# Side-chain changes in a minibinder against an Empedobacter T9SS protein

The target is the T9SS type A sorting domain-containing protein from Empedobacter.

Target sequence: GNSTQESKGNKGQSDFYLVKLGDKSVAAKRDDIEVYPNPTPDIVNVLINKEFEKATIEVYNLTGQHLQTKEVNYRSTPVSLGKYPAGVYILKIKTNNQTESIKIIKK

Starting minibinder sequence: PLSDNDREALEIVLRVLRKKRAAGETNVKFTYEILKLIVGDVPESARGNIDALIAFAERKLAQ

This is the structural model for those sequences.
């Protein structure tokens, strides 16, 4: 009944579960943007782990040619590279007032 | 040391640079920026110098 009390004082909450939560949160902190798979045969998913109001993803090839722009509607955005030759591509993820550049290998 | 992904990307960029050199191309400004993204410490003196960029990429891959 008094679950807010000390009847089960969470002596184990400082164990692996809390550490795993803390580790997961801390592990995502330096780069709040994950892309996968990389290399990709076609589609790369862009996961934005930070809060944003407006974000876009721009794709460029090695010569600097802009290939596409995709608006971000969710935390995870699939980007198709299937129509492009195998090679290295640059994703520019623009969030808030910041731009992150990530290279992707397309197979 | 480079990650496997960075190493693979660098190998691809090196092949592109070698093709550009063989074709007599001289404009490598964007490729220089890509190298900086992959390895971070590309010398500014190599900017615009395709032979220097190729040599740099080869040295990094040898590490």
């Amino acid at each position: 009944g008094n679950s807010t009390q000390e009847s089960k004082g969470n002596k184990g909450q400082s164990d692996f579960y809390l550490v795993k939560l803390g580790d997961k949160s801390v592990a995502a902190k330096r780069d709040d943007i994950e892309v996968y798979p990389n290399p990709t045969p076609d589609i790369v998913n862009v996961l934005i782990n930070k809060e944003f109001e407006k974000a876009t993803i721009e794709v460029y090839n090695l010569t600097g040619q802009h290939l596409q722009t995709k608006e971000v509607n969710y935390r995870s955005t699939p980007v198709s590279l299937g129509k492009y030759p195998a090679g290295v591509y640059i994703l520019k993820i623009k969030t808030n007032n910041q731009t992150e550049s990530i290279k992707i290998i397309k197979k | 040391p480079l990650s496997d992904n960075d190493r693979e990307a660098l190998e691809i960029v090196l092949r592109v640079l070698r093709k550009k050199r063989a074709a007599g191309e001289t404009n490598v400004k964007f490729t220089y920026e890509i190298l900086k993204l992959i390895v971070g410490d590309v010398p500014e003196s190599a900017r615009g110098n395709i032979d220097a960029l190729i040599a740099f990429a080869e040295r990094k891959l040898a590490q």

All structures and changes in binding described here are computer predictions, not laboratory measurements.

## Helix 2 against the target's strands and loop

The first step, Leu37Asp in the binder's helix 2, ranks far worse than the starting design. Leu37 lies against target Ile90, Ser101, Ile102 and Lys103, whereas the aspartate variant cannot be placed on the target reliably. A short, charged side chain is probably costly to bury on this strand surface, even beside a lysine. The starting design remains the template, the best design so far and the one that receives the next change.

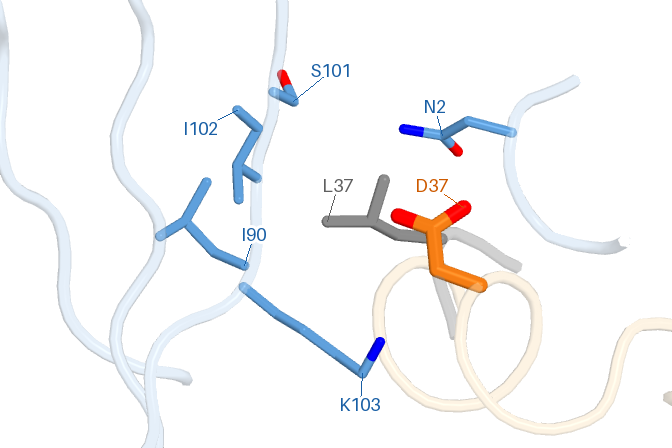
Leu37Asp near target Ile90, Ser101, Ile102 and Lys103, with the old side chain in gray, the new one in orange and target residues in blue. Throughout, dashed lines are the polar contacts of just the one model drawn; a bond that most other predictions lack is treated as absent in the text.

Phe30Met ranks about level with the template and is not kept. Like phenylalanine, methionine covers the target loop of Leu62, Thr63 and Gly64, and it also reaches Ile90. Elsewhere, binder Glu33 gains a salt bridge to target Lys92 and binder Ile34 meets target Val88, while binder Val13 leaves the loop. A long, flexible hydrophobic side chain seems able to stand in for the ring.

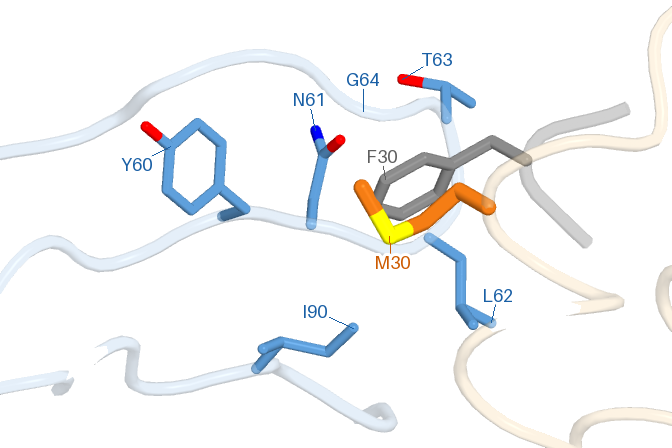
Phe30Met beside target Tyr60 through Gly64 and Ile90.

## A salt bridge from helix 1

With Glu8Asp, the design underperforms in silico by a wide margin. Binder Glu8 rests on target Ile105 and forms a salt bridge with Lys107, but with aspartate no dependable binding arrangement emerges. Since the charge is unchanged, the likely cause is reach: one methylene fewer may prevent the side chain from serving both partners.

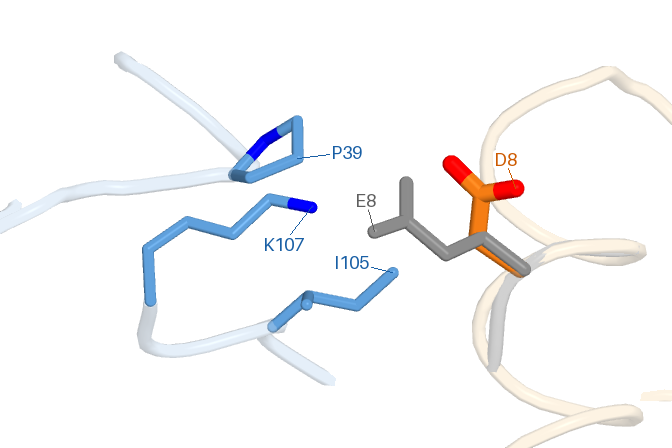
Glu8Asp, with the variant laid onto the template's pose, near target Pro39, Ile105 and Lys107.

## Helix 2, away from the target and at the loop

Val39Thr ranks better and becomes the new template. Neither residue at binder position 39 makes a lasting contact with the target, so the contacts do not explain the gain. Threonine keeps valine's branched shape but replaces a methyl with a hydroxyl, which might suit the binder's own surface.

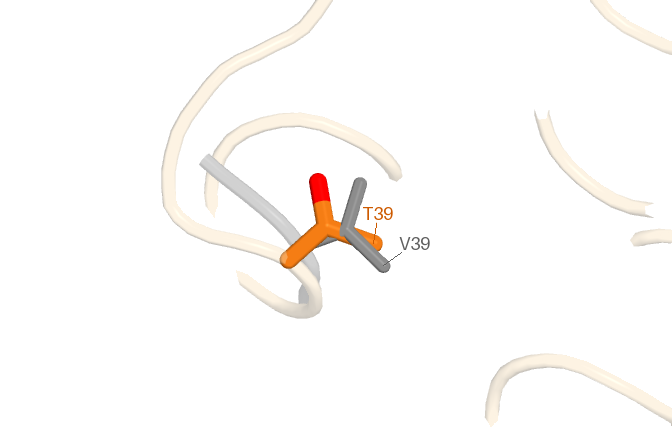
Val39Thr, with no target residue close enough to be drawn.

Phe30Leu ranks worse than this template. Here binder Phe30 spans target Leu62, Thr63, Gly64 and Ile90, while leucine reaches only Tyr60 and Gly64. Helix 1 suffers too: binder Asn5 loses hydrogen bonds to target Asn38 and Lys103, and binder Glu8 leaves target Ile105. Because methionine is tolerated, the problem is probably leucine's shorter, forked shape more than the missing ring.

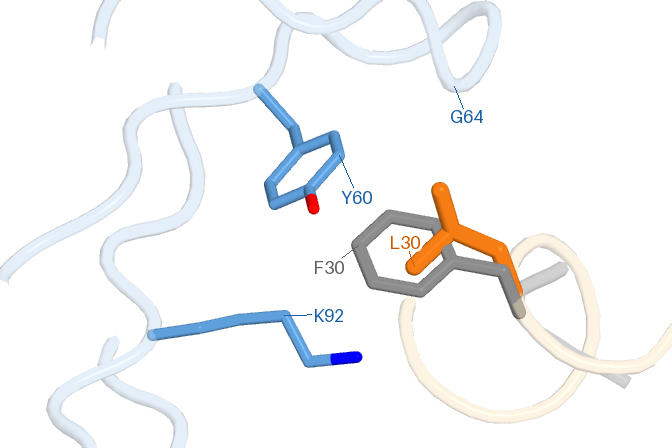
Phe30Leu, with the old binder laid onto the new pose, near target Tyr60, Gly64 and Lys92.

## The contact face of helix 1

Ile12Leu underperforms heavily in silico. Binder Ile12 sits on target Val88, whereas leucine meets Leu62 and the whole binder shifts. New contacts appear, including the salt bridge from binder Glu33 to target Lys92, but binder Asn5 and Glu8 suffer the same losses as in the previous step. Leucine and isoleucine are isomers, which suggests that the position of the branch matters for seating this helix.

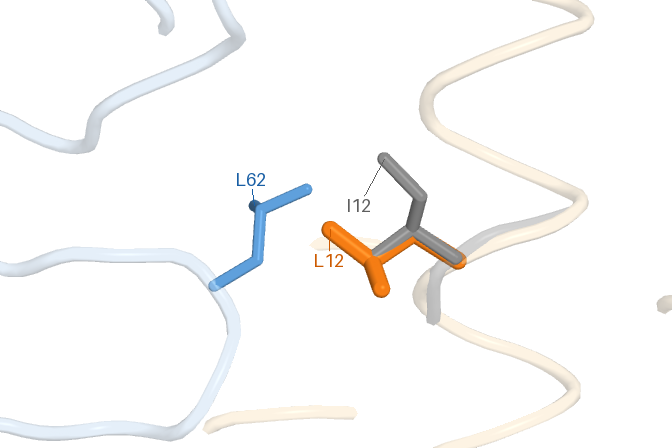
Ile12Leu beside target Leu62, with the old binder laid onto the new pose.

The next change, Asp6Met, ranks worse. It trades a salt bridge with target Lys103 for nonpolar contact with Val88, Lys103 and Ile105. The binder moves, and its Ala9, Ile12 and Val16 find new partners, but once more its Asn5 loses hydrogen bonds and its Glu8 comes off target Ile105. The added packing apparently cannot replace the polar pairings that orient the helix.

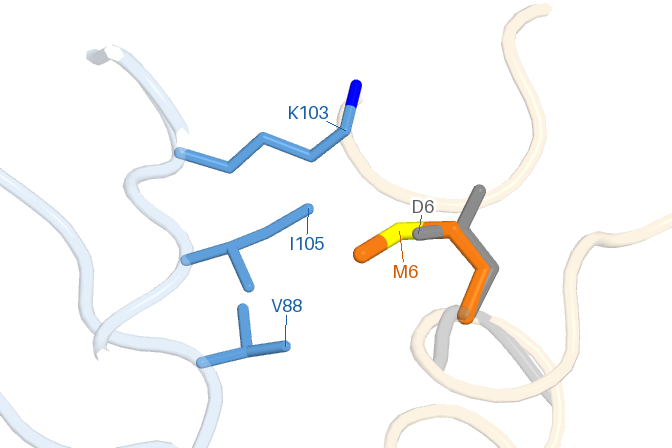
Asp6Met near target Val88, Lys103 and Ile105, with the old binder laid onto the new pose.

## Along the contact face of helix 2

Ile34Val outperforms the template in silico and is carried forward alongside Val39Thr. Both side chains nestle against target Leu62 and Ile90, so no new partner accounts for the result. Valine is also branched at the beta carbon but is one carbon smaller, and it may fit the available space with less strain.

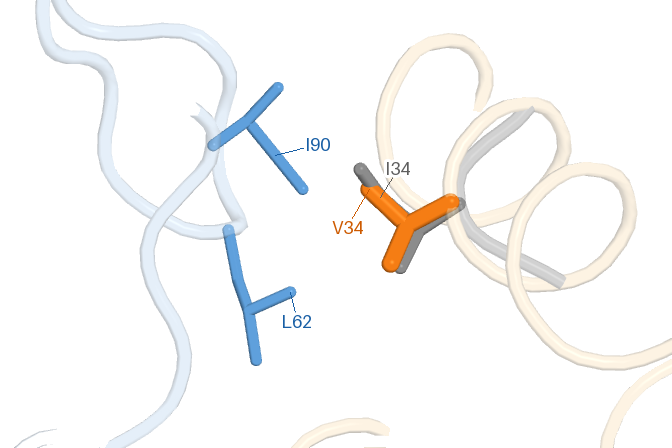
Ile34Val beside target Leu62 and Ile90.

Ile38Leu leaves the design ranking worse. Binder Ile38 presses against target Lys103, while leucine only grazes that residue and Val88. The binder's Ala9, Ile12 and Glu33 gain contacts, but its Asn5 loses its hydrogen bonds to target Asn38 and Lys103. As at position 12, moving a branch seems to disturb interactions beyond the changed residue.

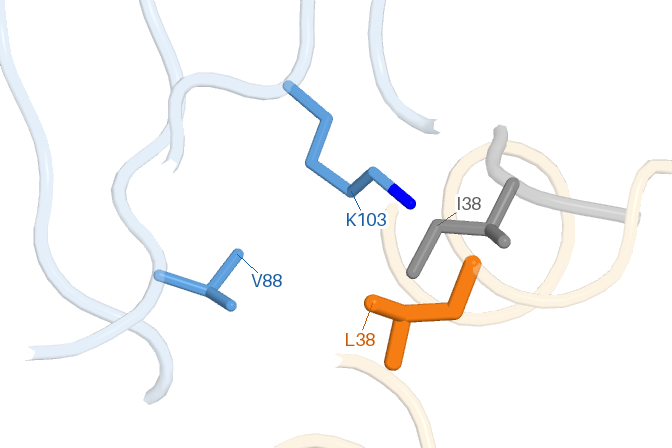
Ile38Leu near target Val88 and Lys103.

With Thr31Ile the design ranks better, and the change joins the template. Threonine and isoleucine both just brush target Leu62, so the contacts offer little explanation. Isoleucine generally suits a helix better than threonine does, and it may also be a more compatible neighbor for the target's nonpolar leucine.

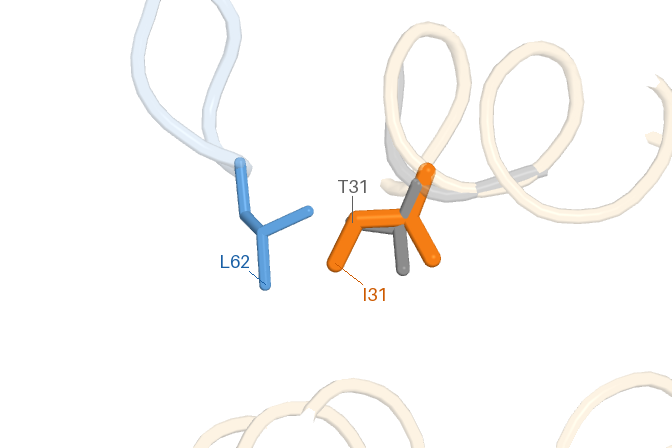
Thr31Ile beside target Leu62.

Phe30Tyr makes no clear difference to the ranking, so phenylalanine stays. In the current template, binder Phe30 touches target Tyr60, Leu62, Thr63, Gly64 and Ile90, and tyrosine retains all but Tyr60. The ring appears to do much the same job in both, and the added hydroxyl finds no hydrogen-bond partner on the target.

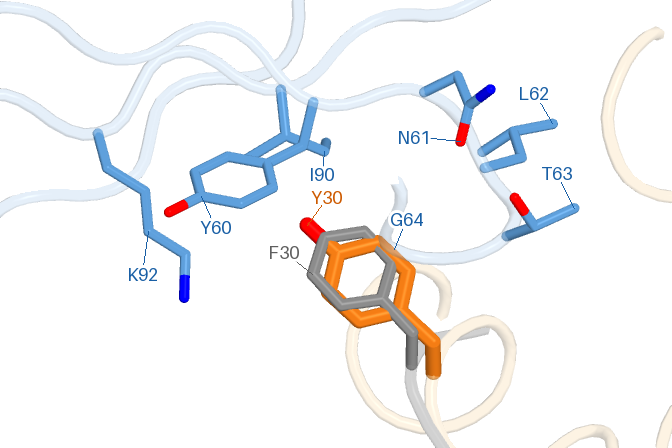
Phe30Tyr with target Tyr60 through Gly64, Ile90 and Lys92.

## The start of helix 1 and the middle of helix 2

Asn5Asp underperforms the template in silico. Binder Asn5 hydrogen-bonds to the backbone of target Asn38 and to Lys103, whereas aspartate simply leans on Pro39. A negative charge near a lysine might look attractive, yet no salt bridge forms. Asparagine's amide can both donate and accept hydrogen bonds, and losing the donor is a plausible cause.

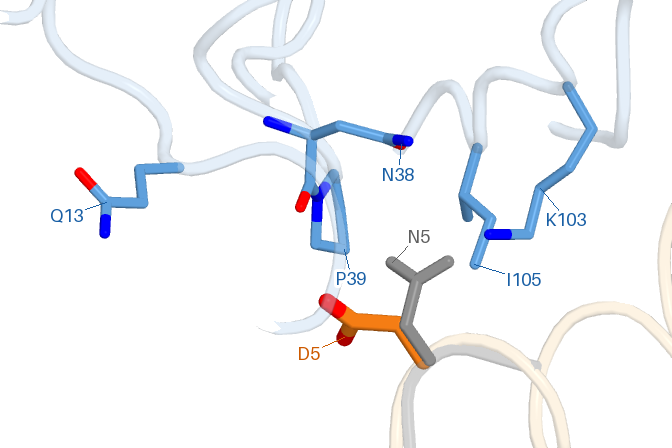
Asn5Asp near target Asn38, Pro39, Lys103 and Ile105.

Val34Phe ranks worse. The ring keeps valine's contacts with target Leu62 and Ile90 and adds Val88 and Tyr89. One helical turn away, however, binder Leu37 gives up target Ile102 and Lys103 for Ile90. Valine ranks above both isoleucine and phenylalanine here, which suggests a tight space where extra bulk costs more than it brings.

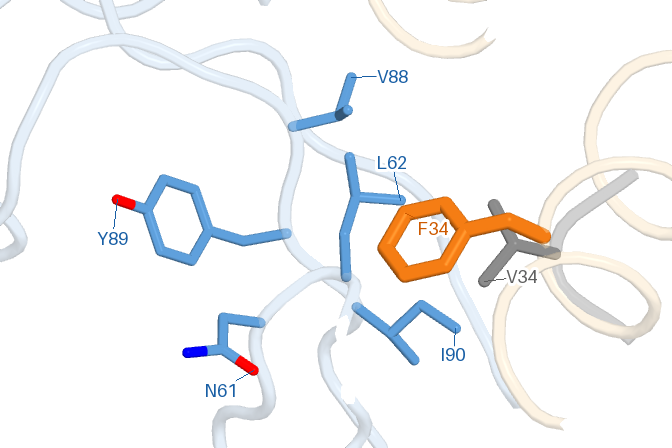
Val34Phe among target Asn61, Leu62, Val88, Tyr89 and Ile90.

Asn5Tyr ranks far worse than the template. In place of asparagine's hydrogen bonds to the target's Asn38 backbone and Lys103, tyrosine bonds to Asn38 and the Lys103 backbone, and it lies against both residues as well as Pro39 and Ile105. Binder Ala9 loses touch with target Lys103. These contacts do not readily explain so large a drop, though the ring may crowd a site suited to a small amide.

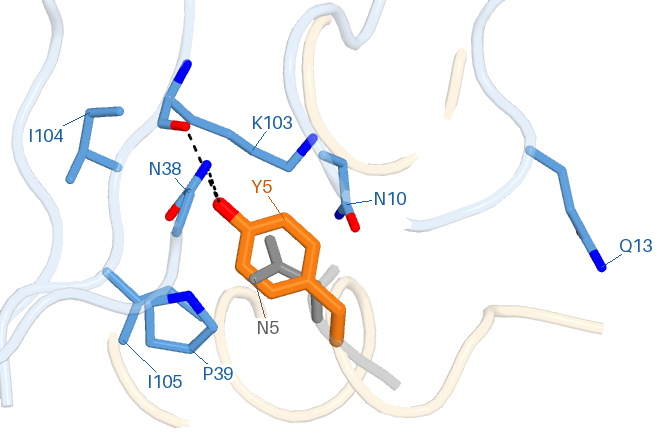
Asn5Tyr near target Asn38, Pro39 and Lys103 through Ile105.

Ile31Tyr also underperforms severely in silico. Where isoleucine only skims target Leu62, tyrosine packs against it and hydrogen-bonds to its backbone. Meanwhile, neighboring binder Phe30 loses target Tyr60, Thr63 and Ile90. The large side chain seems to win its own contacts by unseating a more valuable neighbor.

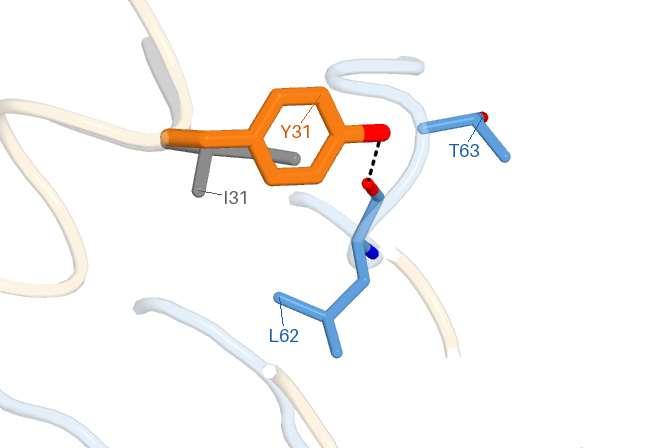
Ile31Tyr beside target Leu62 and Thr63, with the old binder laid onto the new pose.

Leu37Val ranks about the same as the template and is not adopted. Valine keeps leucine's contacts with target Ser101 and Ile102 but not Lys103, and binder Ile12 loses target Gly87. Set beside the aspartate result, this suggests that nonpolar character matters more than exact length at position 37.

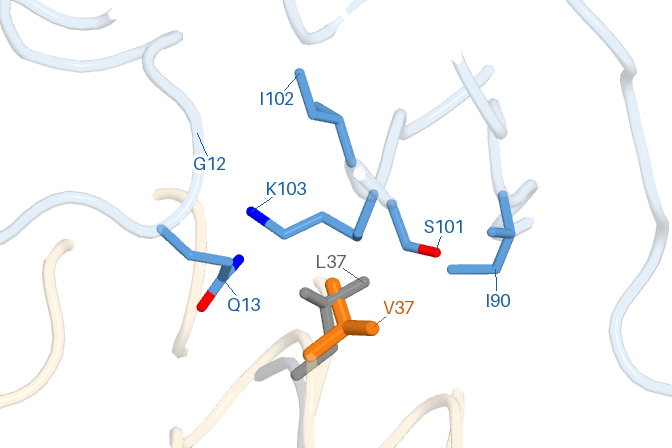
Leu37Val near target Ile90, Ser101, Ile102 and Lys103.

## Further along helix 1

Lys20Thr leaves the ranking essentially unchanged, and the template keeps its lysine. Binder Lys20 makes only glancing contact with target Thr63, and threonine has no persistent partner. The position probably lies too far toward the rim for this change to matter.

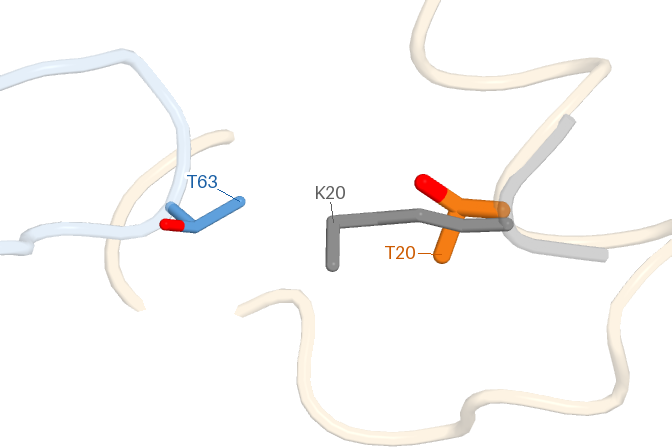
Lys20Thr near target Thr63.

With Ile12Lys, the design ranks far worse. Isoleucine covers target Gly87 and Val88, whereas lysine lies against Leu62 as the binder slips into a different position. Binder Phe30 and Leu37 pick up contacts, but binder Asn5 loses its hydrogen bonds and binder Glu8 leaves target Ile105. Uncharged leucine fails in a similar way, so the loss of isoleucine's shape may matter as much as the added charge.

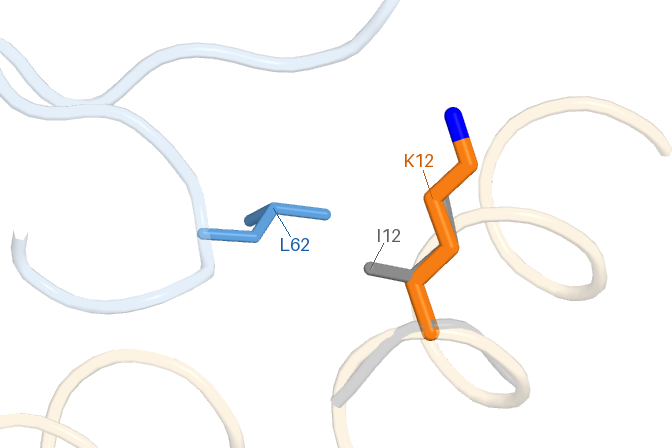
Ile12Lys beside target Leu62, with the old binder laid onto the new pose.

## The interface as a whole

The best design is Thr31Ile/Ile34Val/Val39Thr. It ranks far better than the starting design, and its interface is predicted with confidence.

Final sequence: PLSDNDREALEIVLRVLRKKRAAGETNVKFIYEVLKLITGDVPESARGNIDALIAFAERKLAQ

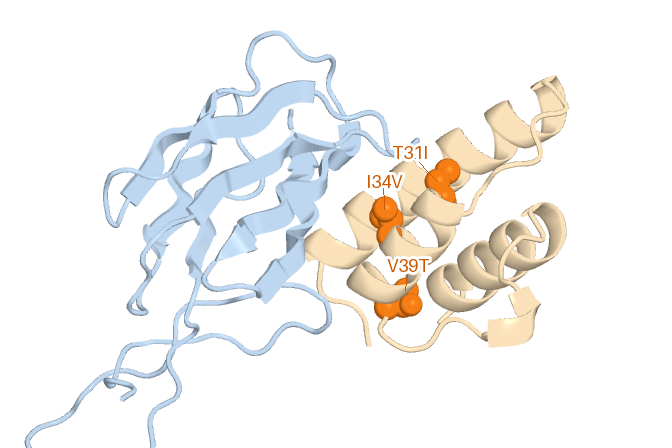
The final complex, with the target in pale blue, the binder in pale orange and the side chains that differ from the start as orange spheres.

On helix 1, the predictions favor precisely sized polar side chains: Asn5 for hydrogen bonds to the target's Asn38 backbone and Lys103, Asp6 for a salt bridge with target Lys103, and Glu8 to reach target Ile105 and Lys107. They also strongly favor Ile12 over target Gly87 and Val88. Binder Ala9, against target Lys103 and Ile105, and binder Val13 and Val16, against target Leu62, complete this face, although no step tests them.

On helix 2, the predictions favor nonpolar side chains matched to the space available. Position 30 takes an aromatic ring or methionine across the target's Leu62 to Gly64 loop and Ile90. Position 34 does best with a small valine against target Leu62 and Ile90, position 37 accepts leucine or valine over target Ser101 and Ile102, and position 38 prefers isoleucine against target Lys103. Binder Ile31 and Thr39 improve predicted binding with little or no direct contact.

The changes to avoid, according to the predictions, are aspartate at binder positions 5, 8 or 37, methionine at 6, lysine at 12, leucine at 12, 30 or 38, and bulky rings at 5, 31 or 34. Several of these add contacts and still rank worse. Modelled binding to this target improves through modest changes that leave the polar pairings of helix 1 and the packing of Phe30 in place.